# Changing a nanobody against a cyclophilin-like domain-containing protein

The target was a cyclophilin-like domain-containing protein from Bacteroidota.

Target sequence: MKIRIQQNKVRYRLSKSDVAQLAAEGYLEEKTTFPQGQLTYALQSLPDTDSLSASFENQQITIYIPESFAKTWPDNNVVGTDFHMPLNAGDSLYILVEKDFKCLDNDAEDQSDNYENPNQTC

Starting nanobody, numbered sequentially rather than by an antibody scheme: DVQLVESGGGVVQPGGSLRLSCVASGYTGRFALMGWYRQAPGKEREKVAHITGNGYAQYADSAKGRFTISRDESKNTVYLQMNSLRPEDTAAYYCRAVAYRGTDDYWGQGTLVTVSS

The predicted pose of the binder on its target:
Amino acid sequence: MKIRIQQNKVRYRLSKSDVAQLAAEGYLEEKTTFPQGQLTYALQSLPDTDSLSASFENQQITIYIPESFAKTWPDNNVVGTDFHMPLNAGDSLYILVEKDFKCLDNDAEDQSDNYENPNQTC
Amino acid sequence: DVQLVESGGGVVQPGGSLRLSCVASGYTGRFALMGWYRQAPGKEREKVAHITGNGYAQYADSAKGRFTISRDESKNTVYLQMNSLRPEDTAAYYCRAVAYRGTDDYWGQGTLVTVSS
Repeated sequence: MKIRIQQNKVRYRLSKSDVAQLAAEGYLEEKTTFPQGQLTYALQSLPDTDSLSASFENQQITIYIPESFAKTWPDNNVVGTDFHMPLNAGDSLYILVEKDFKCLDNDAEDQSDNYENPNQTC
Repeated sequence: DVQLVESGGGVVQPGGSLRLSCVASGYTGRFALMGWYRQAPGKEREKVAHITGNGYAQYADSAKGRFTISRDESKNTVYLQMNSLRPEDTAAYYCRAVAYRGTDDYWGQGTLVTVSS
């Protein structure tokens, strides 16, 4: 699972294995180790929810995703889901969770577990 | 074993207030979600309110403005403050908890709330 943070935008990209794990186990995480501790970013499914939300607590970013979306996602063609989470003073956090697609112009990483990209480029 | 125990139910007049409590035991972490559900006789169970592990609360339309959910992380306890109670709020109220880092889903045995004159 990959993370991209830019301004007030958080984006997760999930491989086939990541999407399958989310559906089966309801949780996945990635850790980055620093000398002083670990940064974790995680994805947690929740029942009876209808939108994405995010938290940052104890050196961990967690995105919460509706279980109804997560459970069917391995078996459908839906690219992903997004939400503008309200913050104070009219600000928002944009949250995007999507399938990670193969890119022909990216030779620097292993893409064997990524989804086939109908456009072939990113 | 994870156990959820509800308390604070009872009989109250319309317009009255009750505070429900749910204490979780046998769990060594934080829950990703804790919430309150209710079931009136002959009806399906419905969400009343939930609170996520980061403190984000959501309410059913029937509860907005009257009910407040809150949580005490240090005790794995969730509360439902119910104000301006109506006869249609009469139900069994169930506590729910969803495990962090998994799909494990726990339910309490329920506490009865009766609103009648």

All structures and outcomes here were computed predictions, and none was checked by experiment.

## Q58Y

The first change was Q58Y, in the binder's CDR2, and it came out behind the starting design in the prediction. Gln58 had only brushed the target's Asp50 and Ser51. An aromatic ring may have suited that polar loop poorly, but the variant could not be placed reliably on the target. The starting design remained the parent, the best design so far.

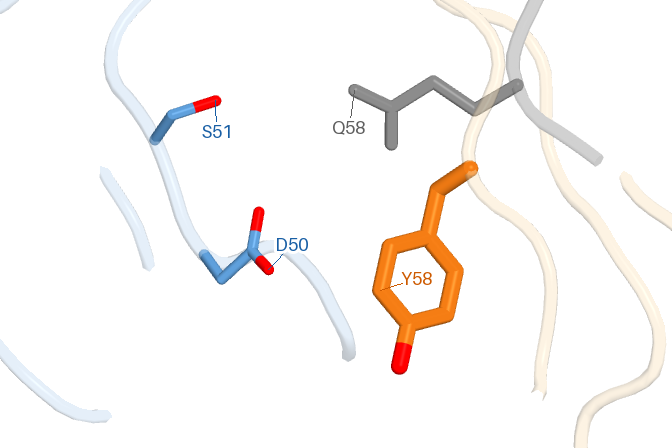
Q58Y is shown beside the target's Asp50 and Ser51, with the old side chain gray, the new one orange and target residues blue. The close-ups each come from a single predicted structure, whose polar contacts are dashed; the discussion ignores those that don't recur across predictions.

## R96K

With R96K, in CDR3, predicted affinity decreased sharply. Arg96 had rested against the target's Pro47 and formed a salt bridge with its Asp48. No dependable structure emerged for the variant. Since lysine kept the positive charge, arginine's longer reach or flat guanidinium group probably mattered as well.

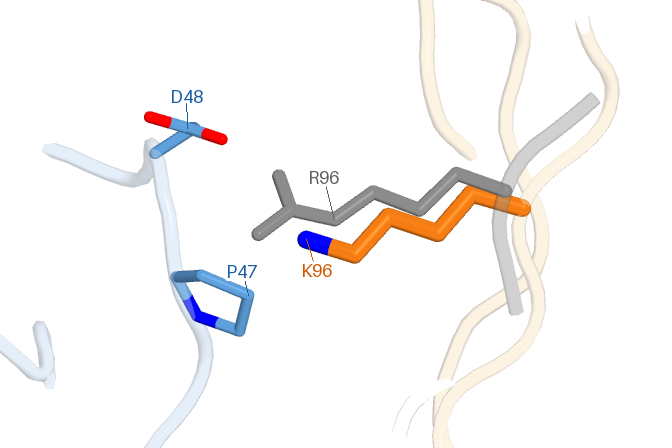
R96K is shown with the target's Pro47 and Asp48.

## A99L

A99L, further along CDR3, finished about level with the parent in the prediction and was not kept. Alanine and leucine both merely grazed the target's Gln44, so the larger side chain apparently found neither an obstacle nor a useful contact.

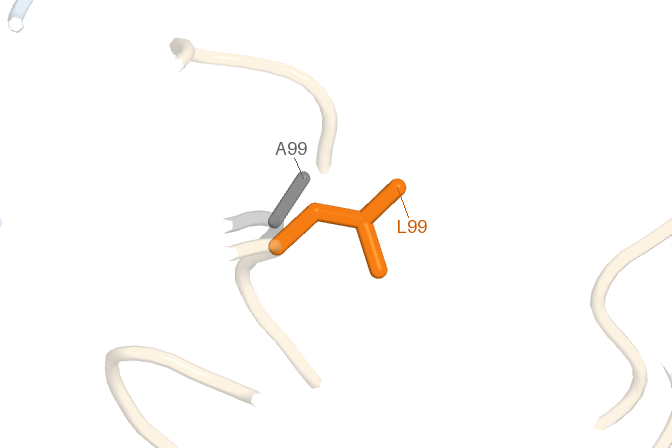
A99L is shown with no target residue close enough to be drawn.

## L33N and G53N

This step paired L33N in CDR1 with G53N in CDR2, and predicted affinity hardly moved. Asn33 lay against the target's Leu46, as leucine had. Asn53 hydrogen-bonded to the target's Tyr64, where glycine had only skimmed Glu57 and Tyr64. The new bond may have offset a poorer hydrophobic match at Leu46, or both changes may have been neutral. Neither was carried forward.

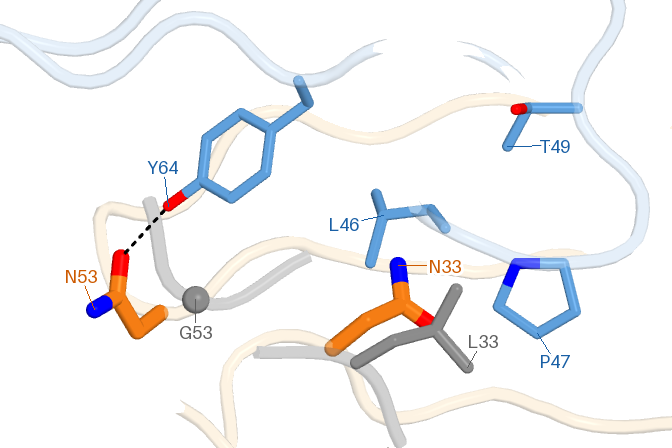
L33N and G53N appear with the target's Leu46, Pro47, Thr49 and Tyr64.

## A99D and Y100A

The CDR3 pair A99D and Y100A was far inferior by the score. Tyr100 had leaned on the target's Tyr27 and hydrogen-bonded to its Gln60 and Thr62. Alanine could offer neither ring nor hydroxyl, while aspartate introduced a charge near the target's Gln44. The variant's placement was uncertain, and either change could have caused the loss.

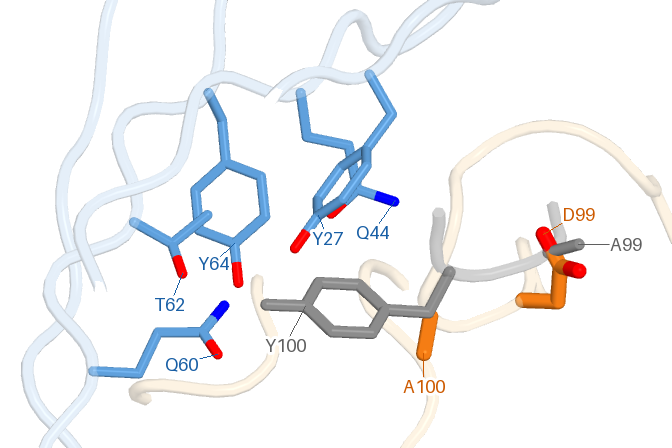
A99D and Y100A appear with the target's Tyr27, Gln44, Gln60, Thr62 and Tyr64.

## T103V

T103V, also in CDR3, was expected to hurt binding. Thr103 had made only faint contact with the target's Glu25 and Gly26. Valine has a similar shape but lacks the hydroxyl, so that polar group may have been useful. With no reliable structure for the variant, the contacts did not explain why.

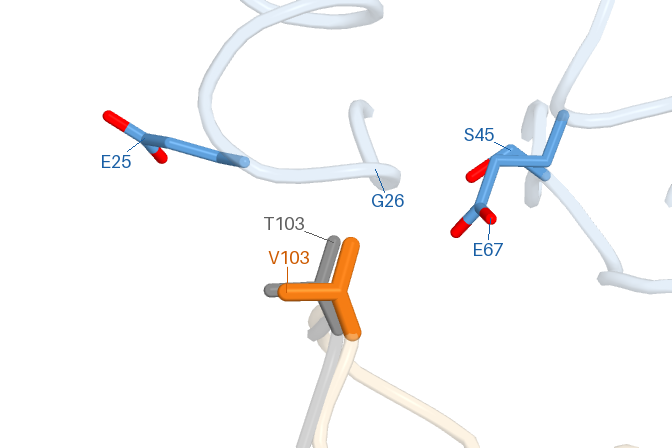
T103V is shown near the target's Glu25, Gly26, Ser45 and Glu67.

## A32T and V98N

Combining A32T in CDR1 with V98N in CDR3 decreased predicted affinity. Ala32 had sat against the target's Gln44, and Val98 against its Pro47. The variant had no well-defined binding position. Added bulk at 32 or a polar amide beside the proline could each have been responsible.

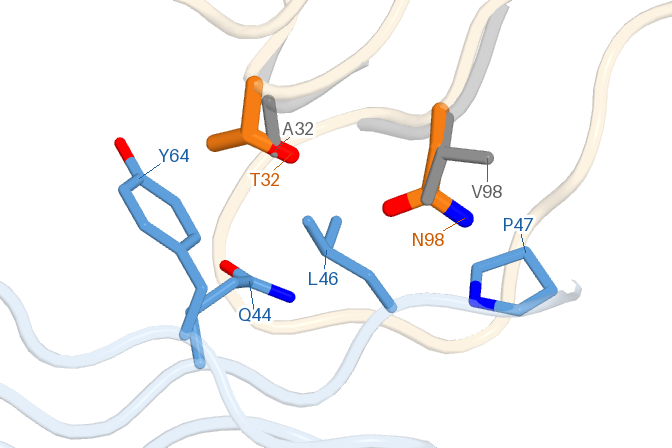
The A32T and V98N variant is laid onto the parent's pose, with the target's Gln44, Leu46, Pro47 and Tyr64.

## G102T

G102T, in CDR3, came out ahead in the prediction and became the parent. The backbone of Gly102 had hydrogen-bonded to the target's Gln44, whereas Thr102 made no consistent contact with the target.

The gains appeared in its neighbours. The backbone of Ala99 now bonded to Gln44, Tyr100 met the target's Tyr64, and Thr103 settled against its Gly26, although the binder's Ala32 lost its packing with Gln44. Threonine is less flexible than glycine and may have favored a loop shape that fitted better.

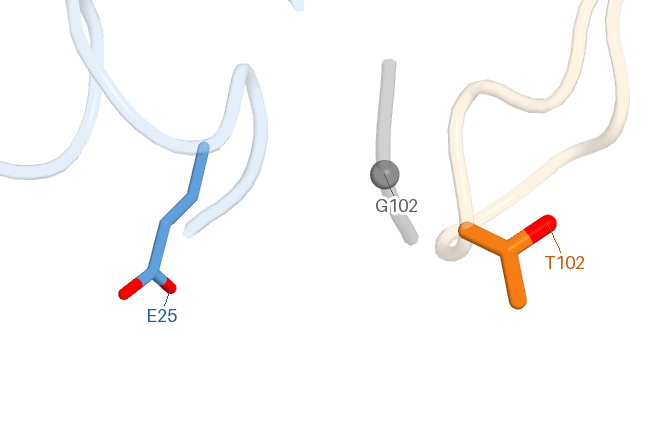
G102T is shown with the target's Glu25.

## R96W

R96W, in CDR3, fell far behind the new parent in the prediction, and its complex could not be modelled with confidence. Tryptophan could in principle cover the target's Pro47, but it could not replace the salt bridge to Asp48. Together with the lysine result, this suggested a need for both arginine's charge and its shape.

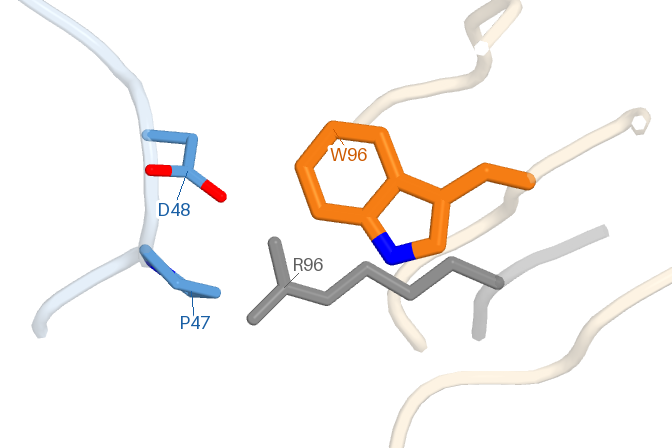
R96W appears beside the target's Pro47 and Asp48.

## N54Q

Predicted affinity decreased steeply with N54Q, in CDR2. The binder's Asn54 had touched the target's Ser55 and hydrogen-bonded to the backbone of the target's Ala54. Glutamine kept only the Ser55 contact. Elsewhere, the binder's Tyr100 lost its packing against the target's Thr62, and its Arg101 came near the target's Lys31, another positive charge. One extra methylene may have misplaced the amide and shifted the wider fit.

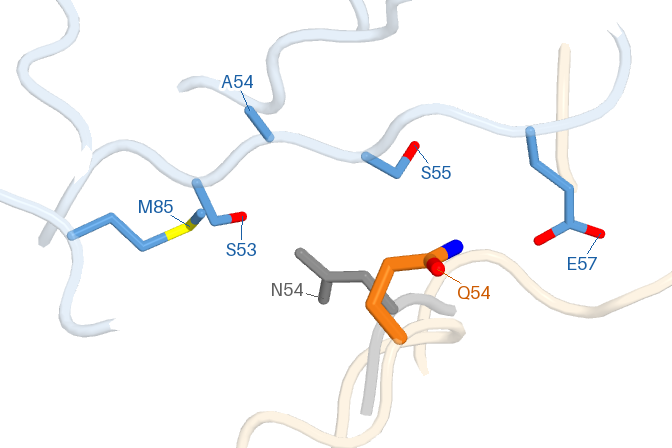
N54Q is shown with the target's Ser53, Ala54, Ser55, Glu57 and Met85.

## Q58E

Q58E, in CDR2, was superior by the score and joined G102T in the parent. Gln58 had by then been hydrogen-bonding to the target's Asp50. Glu58 bonded to the backbone of Asp50 and also to the target's Ser51. Its negative charge lay close to that of Asp50, but a carboxylate is a strong hydrogen-bond acceptor, and the bonds seem to have outweighed the repulsion.

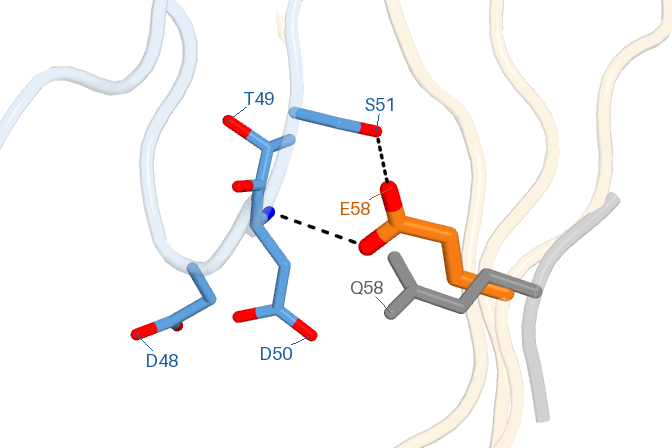
Q58E appears beside the target's Asp48, Thr49, Asp50 and Ser51.

## E58Q and R101L

The reversal E58Q, made together with R101L in CDR3, was expected to hurt greatly. Besides giving up glutamate at the target's Asp50 and Ser51, it removed an arginine that had lain against the target's Tyr27, formed a salt bridge with Glu29 and bonded through its backbone to Gln44. The new contacts were uncertain. Undoing the previous gain probably contributed, so the cost of leucine alone remained unknown.

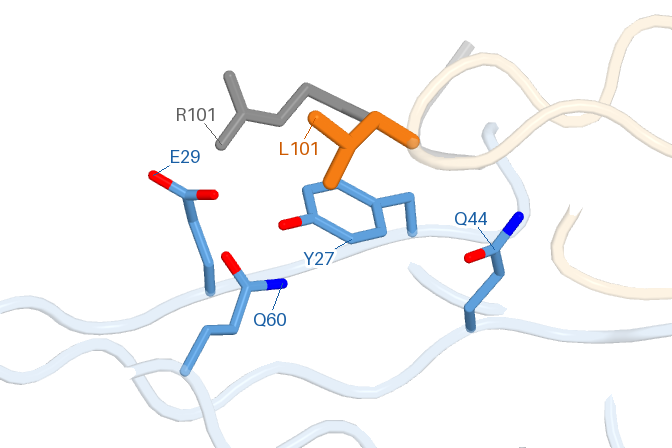
R101L is shown with the target's Tyr27, Glu29, Gln44 and Gln60.

## A32F

A32F, in CDR1, proved far inferior by the score. In this parent, Ala32 was tucked against the target's Tyr64. A phenyl ring was probably too large for a space that suited a methyl group, though the variant gave no trustworthy structure to confirm it.

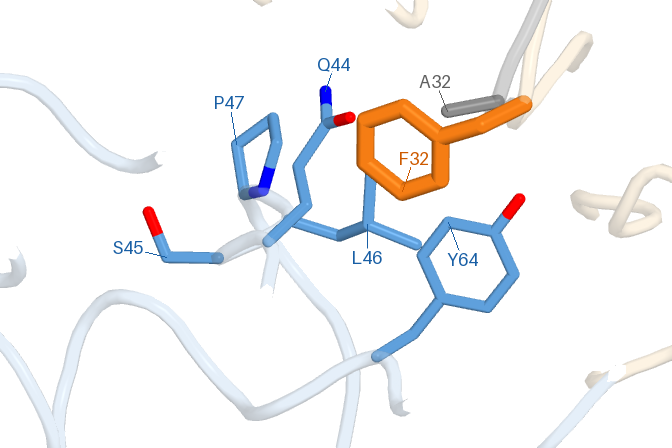
The A32F variant is laid onto the parent's pose, with the target's Gln44, Ser45, Leu46, Pro47 and Tyr64.

## E58D and Y100S

When E58D in CDR2 was combined with Y100S in CDR3, predicted affinity decreased. The shorter Asp58 lost the hydrogen bonds to the target's Asp50 and Ser51 while staying near the charge of Asp50. Tyr100 had contacted the target's Tyr27, Gln60, Thr62 and Tyr64, but Ser100 only grazed Gln44. The binder's framework Tyr37 also lost its packing against the target's Asp48. Both sites gave up contacts, so neither could take the blame alone.

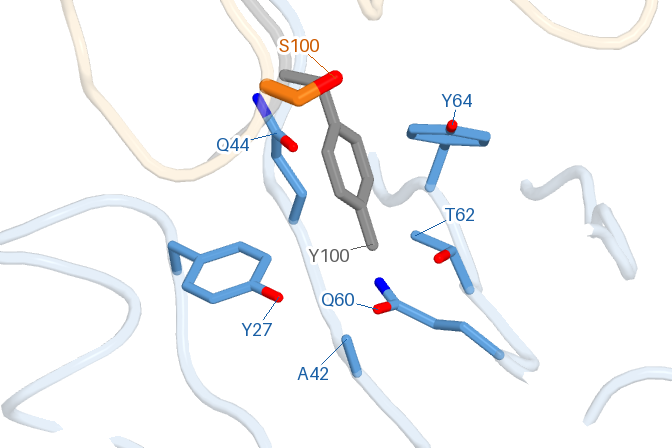
Y100S appears with the target's Tyr27, Ala42, Gln44, Gln60, Thr62 and Tyr64.

## A32M

With A32M, in CDR1, the design came out far behind in the prediction. Ala32's contact with the target's Tyr64 gave way to an ill-defined complex. Even a flexible side chain was poorly tolerated, which again pointed to limited room.

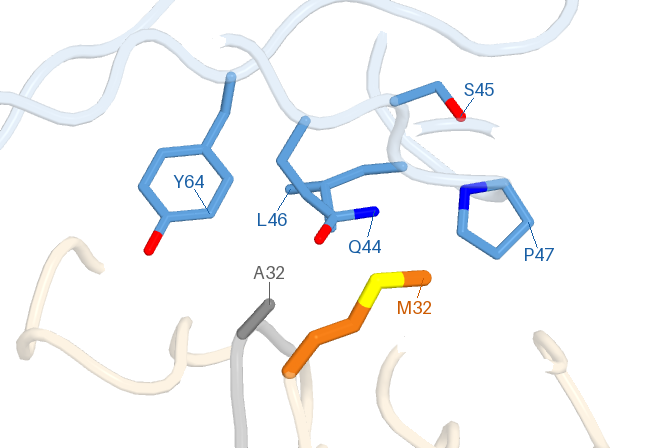
A32M is shown with the target's Gln44, Ser45, Leu46, Pro47 and Tyr64.

## Y100L and R101G

The CDR3 changes Y100L and R101G increased predicted affinity greatly, and both entered the parent. Locally, contacts were lost. Leu100 only skimmed the surface that tyrosine had covered, without the hydrogen bonds to the target's Gln60 and Thr62. Gly101 kept the backbone bond to the target's Gln44 but gave up Tyr27 and the Glu29 salt bridge.

In CDR2, Thr52 gained packing against the target's Leu46 and Tyr64 and a hydrogen bond to its Ser53. Meanwhile, Asn54 let go of the target's Ala54 and Ser55, and Glu58 lost a hydrogen bond to Ser51. A slimmer CDR3 may have let the nanobody settle differently, although this step did not separate the two changes.

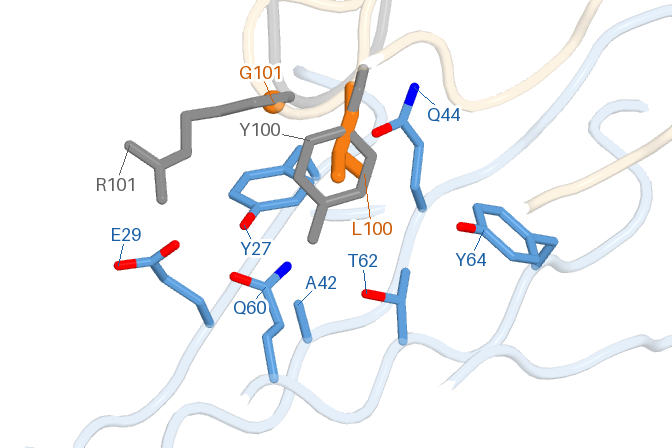
Y100L and R101G appear with the target's Tyr27, Glu29, Ala42, Gln44, Gln60, Thr62 and Tyr64.

## G101I

By the score, G101I in CDR3 was far inferior to the new parent. Ile101 kept the backbone bond to the target's Gln44 and added packing against its Tyr27, while the binder's Glu58 regained a bond to the target's Ser51. These contacts did not explain the loss. Glycine's small size or backbone freedom may have mattered in this version of the loop.

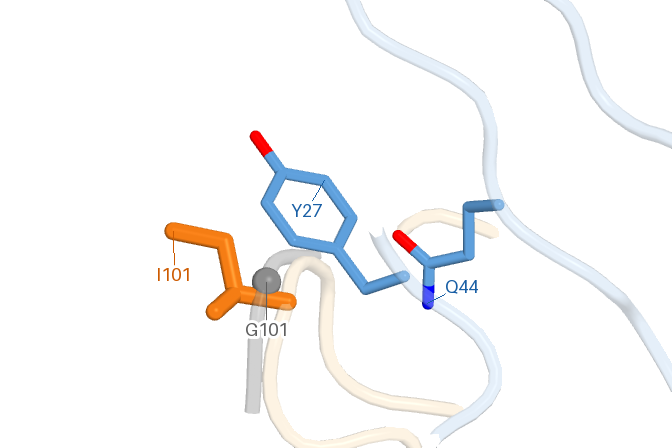
G101I is shown with the target's Tyr27 and Gln44.

## T52I

T52I, in CDR2, left predicted affinity essentially unchanged and was not adopted. Isoleucine kept the contacts with the target's Leu46 and Tyr64 and reached Thr49, but lost the hydrogen bond to Ser53. The binder's Lys47 gained a salt bridge to the target's Asp50, while its Tyr56 lost packing against the target's Phe83. Gains and losses apparently cancelled.

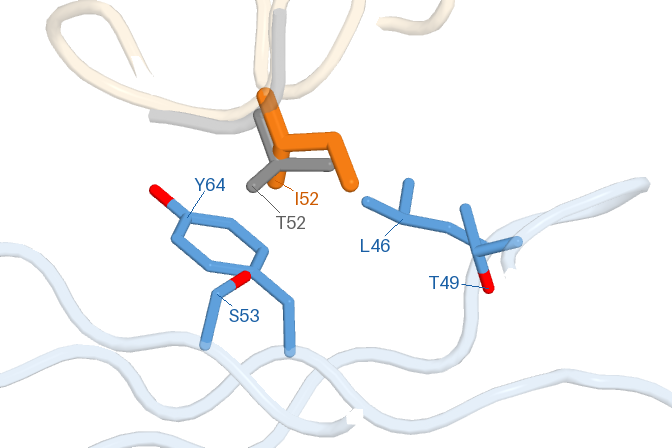
T52I appears with the target's Leu46, Thr49, Ser53 and Tyr64.

## Q58E, Y100L, R101G and G102T together

The best design carried Q58E, Y100L, R101G and G102T. It came out far ahead of the start in the prediction, and its interface was modelled with confidence.

Final sequence: DVQLVESGGGVVQPGGSLRLSCVASGYTGRFALMGWYRQAPGKEREKVAHITGNGYAEYADSAKGRFTISRDESKNTVYLQMNSLRPEDTAAYYCRAVALGTTDDYWGQGTLVTVSS

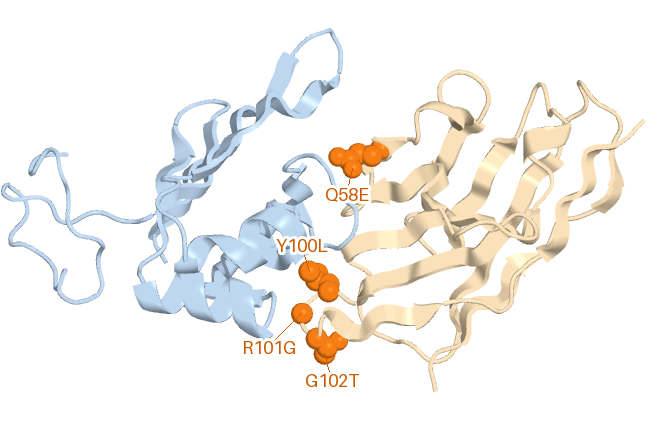
The whole final complex is shown with the target pale blue, the binder pale orange and the side chains that differ from the start as orange spheres.

## What the predictions favored for this target

The predictions favored a binder that gripped the target from Gln44 to Ser53. The binder's Arg96 met Pro47 and Asp48, and its framework Tyr37 and Lys47 added hydrogen bonds to Asp48. Its Leu33, Thr52 and Val98 offered nonpolar surface to Leu46, with isoleucine serving about as well at 52. Glutamate was the preferred residue tried at binder position 58, where it reached the backbone of the target's Asp50 and Ser51. Further contacts came from binder positions that were never varied: Arg30 with Glu57, His50 with Thr49, and Tyr56 with Ser53, Phe83 and Met85.

In CDR3, the favored combination was Leu100, Gly101 and Thr102, with the backbones of Ala99 and Gly101 bonding to the target's Gln44, and Thr103 resting on Gly26 and Gln44. Loop shape seemed to matter more there than added side-chain contacts. In CDR1, a small alanine was preferred at 32, against the target's Tyr64.

The predictions argued against bulk at binder position 32, lysine or tryptophan at 96, tyrosine at 58 and isoleucine in place of Gly101. They also disfavored glutamine at 54 and valine at 103, so even a close resemblance between side chains did not make a change safe.